A protein surface that mixes hydrophobic side chains with exposed backbone poses a double problem: a binder must cover the nonpolar groups without stranding the polar ones away from water. The target here, cobalt-precorrin 5A hydrolase/precorrin-3B C17-methyltransferase from Phyllobacterium, presented such a surface where the end of a helix lay beside a set of strands.

The target sequence was: MTSRGYALGLGCERGCAPEEVSALARKVLEQAGIAAKDLKGVYSIDQRAGEPAIVLAAHGLGLRLECFGAQLLEEQTPRLLNPSERVFALMGCHGVAEAAALVGAGPDSILLVGKTKSAHATAALAVKN

The starting binder was an antibody Fv: VH: QVQLQESGPGLVKPSETLSLTCTVSGFSISSAIWHWVRQAPGKGLEWLGVIWADGRTDYNTPFTSRLTISVDTSKNQFSLKLSSVTAADTAVYYCARLQAIALDHWGQGTLVTVSS VL: EIVLTQSPDFQSVTPKEKVTITCRASQSVEYALHWYQQKPDQSPKLLIKHARFLESGIPSRFSGSGSGTDFTLTINSLEAEDAATYYCQQSKDTPFTFGQGTKLEIK

A model of the two together, with the target as the first chain:
């Protein structure tokens, strides 16, 4: 692997304020000591691919947003640190932010930072060696 | 490439203030998170505190009333002041960089002896 | 505060042998557990980050495993230069904490 990239996974409720998601993303990166330029991308779930808060957070970091279907994200459930039955009932996978980060980082990745929550949003970071 | 170097007086009298500076080279101090750790002779490592580039700090509980960590971005330095020292504060003091949640670079350490 | 307990405190080891050092956290630290090597009169050196990722420049005989509360550092074929004190450290929550250390000596 010639470059190291971290994967930022994001989730939010519909209608979440864009500034809330952007602030959560910045906080998680800051606390982990990771610069936006070291991110491989920003990742989420297909049901939020058009959500302004998620789209603007990715663009504000200078990164493309890539989204995954709930079934692919649910396959990550054995690797989640913080699975949620409520999220499963709503979204069809046991975690959005953590699972999207893991898929985005690639196979054999781990969660560097588990699910971090704000009032209406979640973020997670994953890394592959 | 990234190098950290502690500097300051090696001898401090009881009740006075221990003052150290960490000079960072090969990397911008505003791009990372900076820590102080100490080690009493023959003992383990003790985390003292952290400073972010924006000046926010968090201190280990026993030190909240005596410890100040500060940053000077124009000199690419961060500093530690520990007031009201006793012999128990005799230790090697290390500065370190946090990157991706790990302390990946450490200074060489400087011994500070608290003695009359 | 998250307490890290290492085992053993001390081990005298023959070269070429496999060495295992454990670190147990009082509550989950997820993967935010790191291993450092400290030789006499030197600063600590990062060996393993994120529980299992080998730091650049560290020999492949070192490996790490675990997540949550139970972690292991393994040296698969001990060399004389590996005589040192080893510390685990968590960065899940402040205050950051270190294990008490494990001293390895060569027989």
């Amino acid at each position: 692997m010639t470059s190291r990239g971290y994967a930022l996974g994001l989730g939010c409720e519909r209608g979440c304020a864009p500034e809330e998601v952007s602030a959560l993303a910045r906080k998680v990166l800051e606390q982990a000591g990771i610069a936006a330029k070291d991110l491989k991308g920003v990742y989420s779930i297909d049901q939020r691919a058009g959500e302004p808060a998620i789209v603007l957070a990715a663009h504000g970091l200078g990164l493309r947003l890539e989204c995954f279907g709930a079934q692919l994200l649910e396959e990550q459930t054995p690797r989640l640190l913080n699975p949620s039955e409520r999220v499963f009932a709503l979204m069809g996978c046991h975690g959005v932010a953590e699972a999207a980060a893991l898929v985005g980082a690639g196979p054999d990745s781990i969660l560097l930072v588990g699910k971090t929550k704000s009032a209406h949003a979640t973020a997670a970071l994953a890394v592959k060696n | 490439q990234v190098q950290l170097q502690e500097s300051g007086p090696g001898l401090v009298k009881p009740s006075e203030t221990l003052s150290l500076t960490c000079t960072v080279s090969g990397f911008s101090i505003s791009s990372a998170i900076w820590h102080w750790v100490r080690q009493a002779p023959g003992k383990g490592l003790e985390w003292l505190g952290v400073i972010w580039a924006d000046g926010r700090t968090d201190y280990n509980t026993p030190f909240t009333s005596r410890l100040t960590i500060s940053v000077d971005t124009s000199k690419n330095q961060f500093s530690l002041k520990l007031s009201s020292v006793t012999a128990a504060d005799t230790a090697v003091y290390y500065c370190a960089r946090l990157q991706a949640i790990a302390l990946d670079h450490w200074g060489q350490g400087t011994l500070v002896t608290v003695s009359s | 505060e998250i307490v890290l307990t290492q085992s053993p405190d001390f081990q005298s080891v023959t070269p070429k042998e496999k060495v295992t050092i454990t670190c147990r956290a009082s509550q989950s630290v997820e993967y935010a557990l790191h291993w450092y090597q400290q030789k006499p009169d030197q600063s600590p050196k990062l060996l393993i980050k994120h529980a299992r990722f080998l730091e650049s420049g560290i020999p492949s005989r070192f490996s790490g495993s675990g997540s949550g509360t139970d972690f292991t550092l393994t040296i698969n074929s001990l060399e004389a230069e590996d005589a040192a004190t080893y510390y685990c450290q968590q960065s899940k929550d402040t205050p950051f904490t270190f294990g008490q250390g494990t001293k390895l000596e060569i027989k």

All structures and effects on binding described here came from computation, and none was measured. Residues were numbered sequentially along each chain, without an antibody numbering scheme.

At the start, heavy-chain Ala100 and Ile101 in CDR-H3 made backbone hydrogen bonds to the target's helix end, at Ala32 and Gly33, while heavy-chain Arg56 formed a salt bridge with target Glu30. The light chain covered target strand residues Ile110, Leu112 and Val127. Each variant was compared with the best design so far, called the reference.

Once heavy-chain p.Ile33Asn/p.Trp52Tyr was in the sequence, predicted affinity was higher. The isoleucine in CDR-H1 had rested against target Gln31 and Gly33, whereas asparagine hydrogen-bonded to the backbone of target Glu30 and Gln31. In CDR-H2, tyrosine packed against Glu30 and Gln31, which tryptophan had only grazed, and heavy-chain Asp54 gained packing and a backbone hydrogen bond with target Glu30. An amide suits exposed backbone, but neither replacement could be credited separately. Both entered the reference.

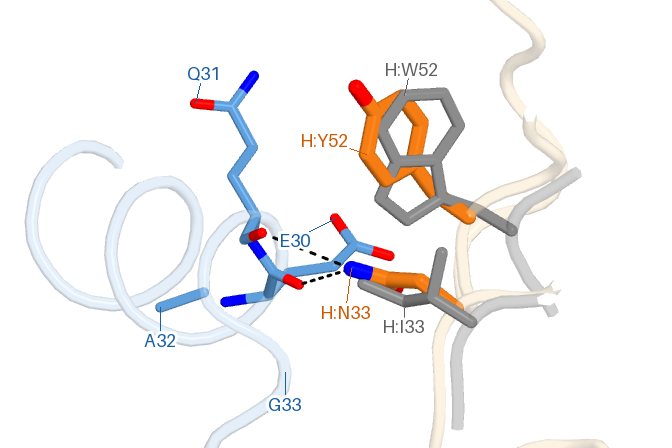
Heavy-chain p.Ile33Asn/p.Trp52Tyr beside target Glu30, Gln31, Ala32 and Gly33, with old side chains gray, new ones orange and target residues blue. Dashes in these pictures mark polar contacts in a single prediction; some don't hold up in repeat predictions, and the text doesn't count them.

Predicted binding with heavy-chain p.Ala100His worsened. Histidine kept alanine's backbone hydrogen bonds and its packing against target Tyr6 and Ile34, and added a hydrogen bond to target Asp38. However, heavy-chain Asp54 lost its backbone bond to target Glu30. Accommodating the ring may have cost more than the new bond returned.

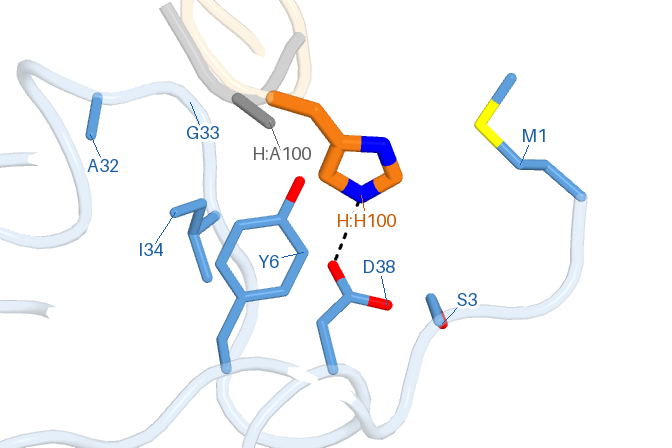
Heavy-chain p.Ala100His near target Tyr6, Ile34 and Asp38.

For heavy-chain p.Gln99His/p.Ala100Leu, the computed binding outlook was strongly negative. In the reference, the glutamine hydrogen-bonded to the backbone of target Gly33, and the alanine lay against target Tyr6 and Ile34. The variant could not be placed reliably on the target, so its contacts were unknown. Loss of the amide and crowding by leucine were both plausible causes.

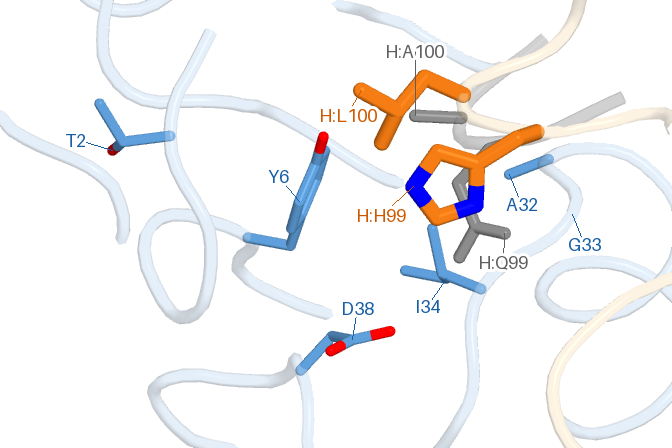
Heavy-chain p.Gln99His/p.Ala100Leu with target Tyr6, Gly33 and Ile34.

The variant combining heavy-chain p.Gln99Tyr with light-chain p.Tyr31Lys had lower predicted affinity than the reference. The new heavy-chain tyrosine traded the hydrogen bond to target Gly33 for packing against Ile34. In CDR-L1, lysine found no stable partner where tyrosine had covered target Ile110. The light chain gained hydrogen bonds elsewhere, to target Asn82 and Leu111, but heavy-chain Asp54 lost its bond and packing with target Glu30, and heavy-chain Ala100 left target Tyr6. Heavy-chain Arg56 also approached the like charge of target Arg26. The losses apparently outweighed the gains.

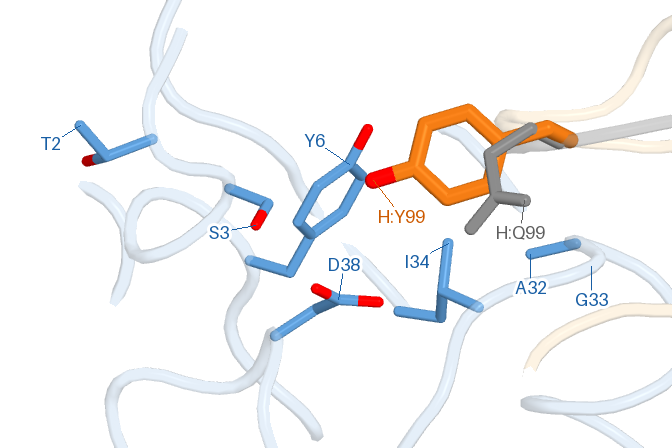
Heavy-chain p.Gln99Tyr near target Tyr6, Gly33 and Ile34.

With heavy-chain p.Leu98His/p.Ala100Ser in place, modelled affinity was far lower. The leucine had only brushed target Gln31, Ala32 and Gly33, while the alanine sat closely against the target. No dependable model of the complex emerged. Both replacements added polarity to CDR-H3, which may have been costly to bury, although their effects could not be separated.

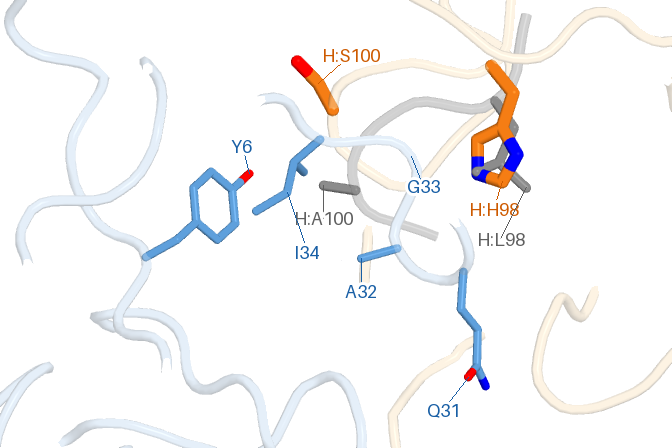
Heavy-chain p.Leu98His/p.Ala100Ser with target Tyr6 and Gln31 through Ile34.

Computed binding with light-chain p.Tyr31Trp deteriorated sharply. Tryptophan retained tyrosine's contact with target Ile110 and also reached Leu81, but neighboring light-chain Glu30 lost its hydrogen bond to the backbone of target Gly114. The larger ring may have gained nonpolar contact by displacing the loop from a polar anchor.

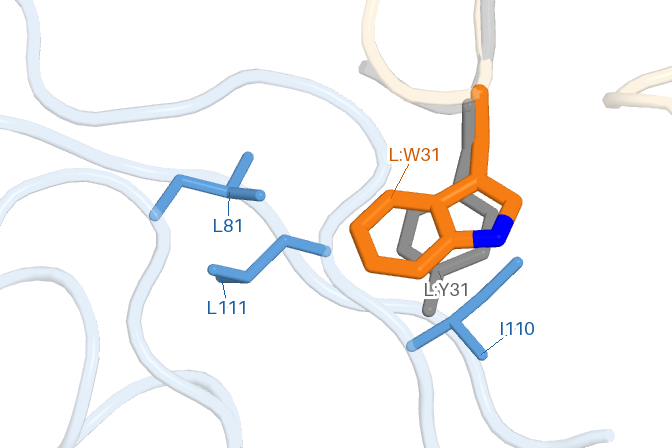
Light-chain p.Tyr31Trp beside target Leu81, Ile110 and Leu111.

For light-chain p.Tyr31Lys alone, the predicted outlook was very unfavorable. Tyrosine had lain against target Ile110, and with lysine the binding geometry was uncertain. A flexible, charged side chain was probably a poor partner for this hydrophobic residue. The same replacement had fared less badly alongside heavy-chain p.Gln99Tyr, suggesting that the effects were not simply additive.

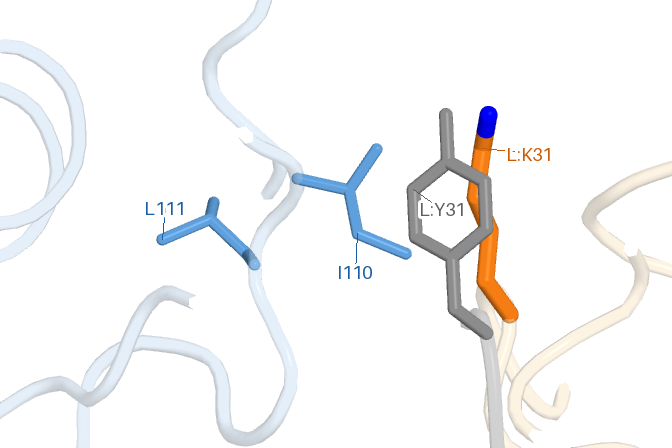
Light-chain p.Tyr31Lys, superimposed on the earlier design's pose, with target Ile110 and Leu111.

The variant pairing heavy-chain p.Ile101Arg with light-chain p.Glu30Arg fell far below the reference in predicted affinity. The isoleucine had bridged target Ala32 and Leu112, and the glutamate had touched target Leu81 while bonding to the Gly114 backbone. Neither arginine could be assigned trustworthy contacts. One put a charge at a nonpolar position and the other reversed a charge, so either might have been disruptive.

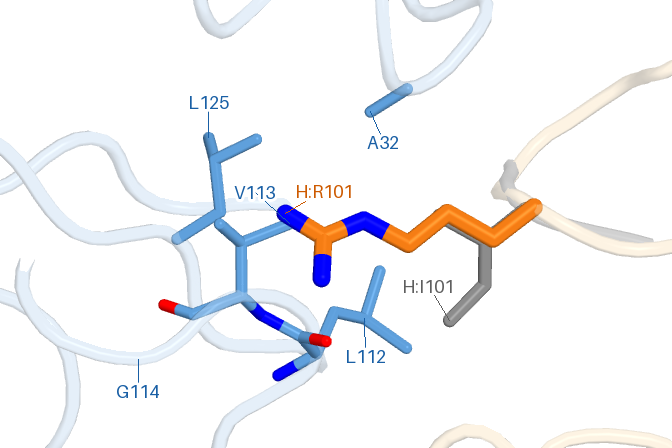
Heavy-chain p.Ile101Arg, superimposed on the earlier design's pose, with target Ala32, Leu112 and Gly114.

Once heavy-chain p.Leu98Tyr was introduced, expected affinity was much lower. Unlike the lightly touching leucine, tyrosine packed against target Gln31, Ala32 and Gly33 and hydrogen-bonded to the Gln31 backbone. Light-chain Lys92 also gained a backbone bond to that glutamine. Yet heavy-chain Asp54 lost its bond and packing with target Glu30, and heavy-chain Ala100 lost target Tyr6. The ring may have acted as a wedge, making its own contacts at the expense of others.

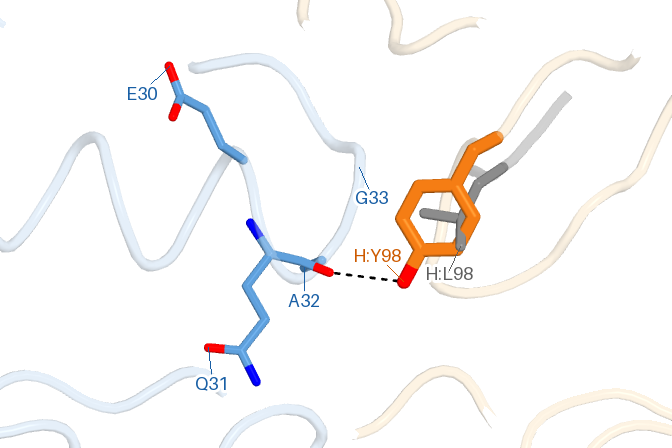
Heavy-chain p.Leu98Tyr beside target Glu30 through Gly33.

Predicted binding with heavy-chain p.Ala53Pro improved. Alanine and proline both packed against target Glu30, so the contacts did not explain the difference. Proline restricts backbone rotation and may have held CDR-H2 nearer its bound shape. This replacement was carried into the reference.

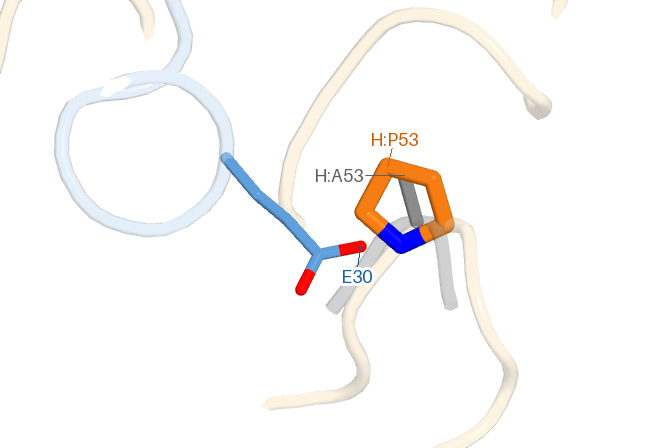
Heavy-chain p.Ala53Pro beside target Glu30.

For heavy-chain p.Tyr52Arg, the modelled binding outlook was strongly negative. Arginine scarcely reached target Glu30 and Gln31, against which tyrosine had packed, and formed no salt bridge despite the nearby acid. Elsewhere, target Arg4 met light-chain Phe53 but also came near the like charge of light-chain Lys49. The helix surface seemed better served by tyrosine's flat ring than by a complementary charge.

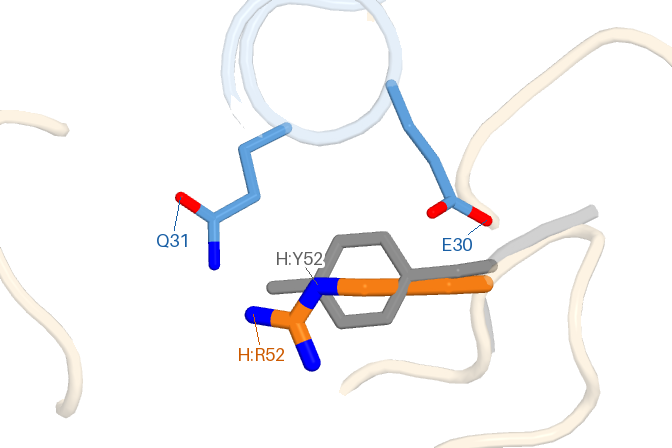
Heavy-chain p.Tyr52Arg beside target Glu30 and Gln31.

The light-chain p.Tyr31Asn variant had higher predicted affinity than the reference. Asparagine preserved the contact with target Ile110 and added a hydrogen bond to the backbone of target Leu111. An aromatic ring was therefore dispensable. The short, neutral amide apparently matched the strand's exposed backbone better than tyrosine, tryptophan or lysine did, and it joined the reference.

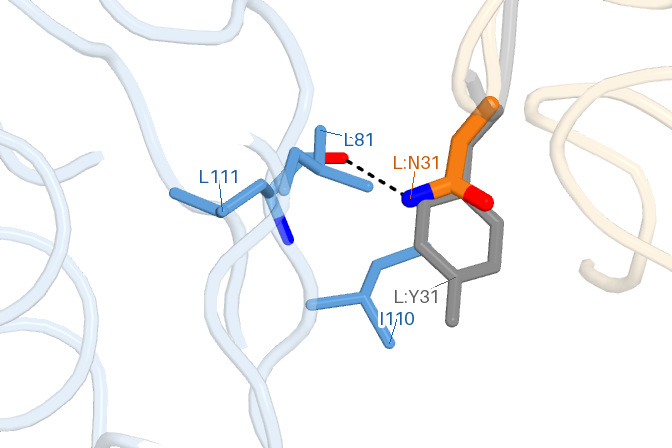
Light-chain p.Tyr31Asn beside target Leu81, Ile110 and Leu111.

With heavy-chain p.Leu98Pro/p.Ala100Leu in the sequence, computed affinity was far lower. In the current reference, heavy-chain Leu98 rested on target Ala32, and heavy-chain Ala100 still met target Tyr6 and Ile34. The variant yielded no reliable arrangement. Proline could have distorted the loop that carried the backbone hydrogen bonds, or leucine could have overfilled alanine's space.

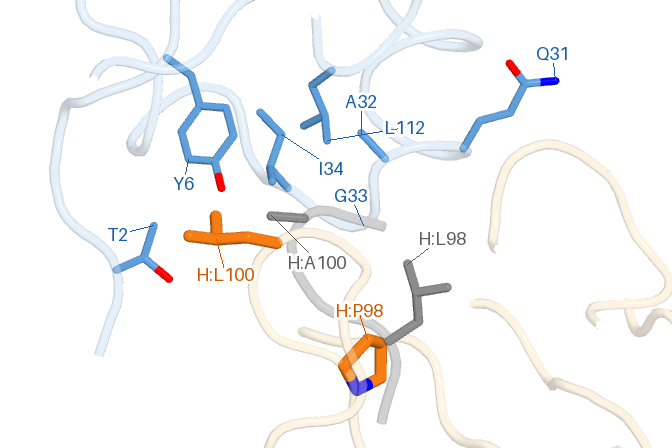
Heavy-chain p.Leu98Pro/p.Ala100Leu with target Tyr6, Ala32 and Ile34.

Modelled binding with heavy-chain p.Pro53Lys/p.Gln99Thr worsened greatly. Lysine kept proline's packing against target Glu30 and added a backbone hydrogen bond and a salt bridge. However, heavy-chain Arg56 lost its own bridge to that glutamate, so the charge pair had merely changed hands. Threonine lacked glutamine's bond to target Gly33, and heavy-chain Asn33 lost its bond to target Gln31. Either replacement could have contributed to the decline.

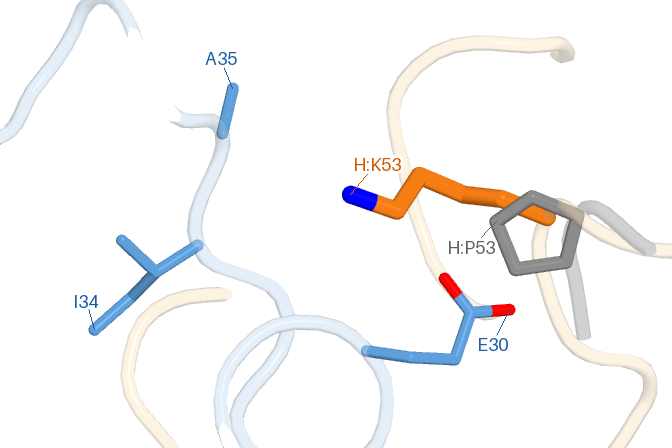
Heavy-chain p.Pro53Lys near target Glu30, Ile34 and Ala35.

For heavy-chain p.Tyr52Ser/p.Gln99Thr, the predicted outlook was much poorer. Serine only skimmed target Glu30, giving up tyrosine's packing against that residue and Gln31. Threonine made marginal contact with target Ala32 and Gly33 and again lacked the hydrogen bond. Both side chains were probably too short to do their predecessors' work.

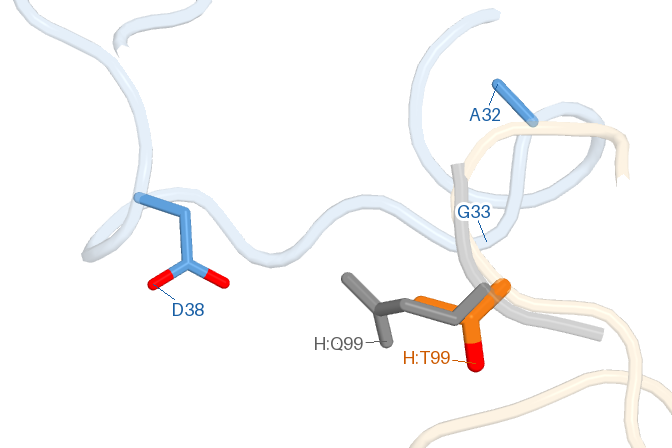
Heavy-chain p.Gln99Thr near target Ala32, Gly33 and Asp38.

The variant carrying heavy-chain p.Asp54His and light-chain p.Arg52Tyr had far lower predicted affinity than the reference. The aspartate had packed and hydrogen-bonded with target Glu30 despite their like charges, and the CDR-L2 arginine had lain against target Ile110. Neither new residue held a steady contact. The binder shifted, heavy-chain Asn33 and Tyr52 lost their interactions with target Gln31, and heavy-chain Pro53 left target Glu30. Any relief of repulsion was apparently too small to compensate.

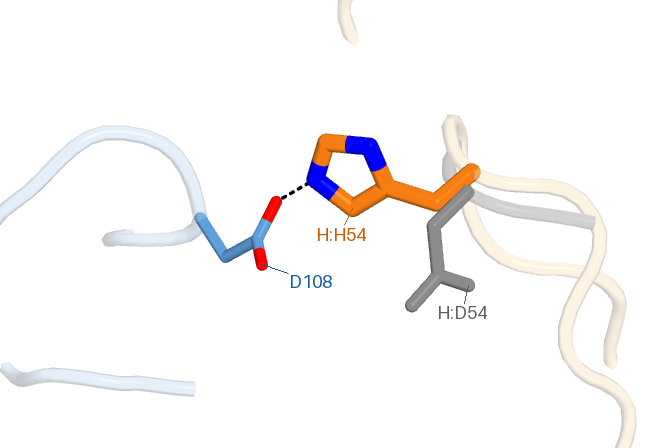
Heavy-chain p.Asp54His with target Asp108, the old binder superimposed on the new pose.

The best design overall combined heavy-chain p.Ile33Asn/p.Trp52Tyr/p.Ala53Pro with light-chain p.Tyr31Asn. Its interface was modelled with confidence, and its predicted binding was far better than that of the starting Fv.

Its sequence was: VH: QVQLQESGPGLVKPSETLSLTCTVSGFSISSANWHWVRQAPGKGLEWLGVIYPDGRTDYNTPFTSRLTISVDTSKNQFSLKLSSVTAADTAVYYCARLQAIALDHWGQGTLVTVSS VL: EIVLTQSPDFQSVTPKEKVTITCRASQSVENALHWYQQKPDQSPKLLIKHARFLESGIPSRFSGSGSGTDFTLTINSLEAEDAATYYCQQSKDTPFTFGQGTKLEIK

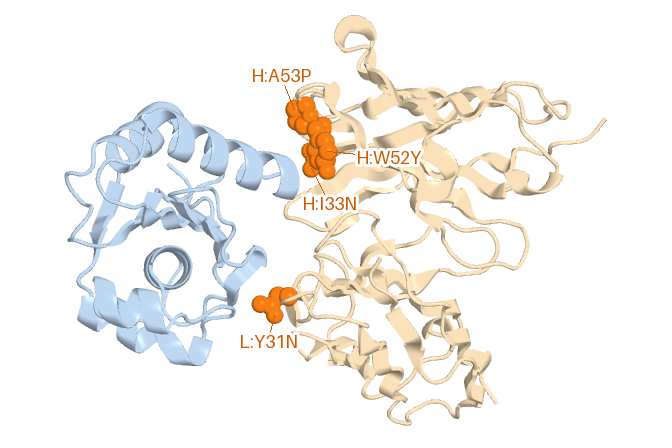
The whole final complex, with the target pale blue, the binder pale orange and side chains that differ from the start as orange spheres.

Taken together, the predictions favored neutral amides facing exposed target backbone: heavy-chain Asn33 at Glu30 and Gln31, heavy-chain Gln99 at Gly33, and light-chain Asn31 at Leu111. At the center they favored aliphatic heavy-chain Leu98, Ala100 and Ile101, with position 100 kept small and the backbone bonds to target Ala32 and Gly33 intact. Around target Glu30, the preferred arrangement combined the ring of heavy-chain Tyr52, the rigidity of Pro53, the contacts of Asp54 and the charge of Arg56. Light-chain His50, Arg52 and Phe53 covered the hydrophobic strands, while light-chain Glu30 held the backbone of target Gly114.

The predictions argued against rings at heavy-chain positions 98 and 100, arginine at heavy-chain position 52, and tryptophan or lysine at light-chain position 31. Changes to heavy-chain Asp54, Gln99 and Ile101 also fared poorly, although they were examined only in pairs with other replacements. Added contacts were generally unfavorable when they came at the cost of existing hydrogen bonds.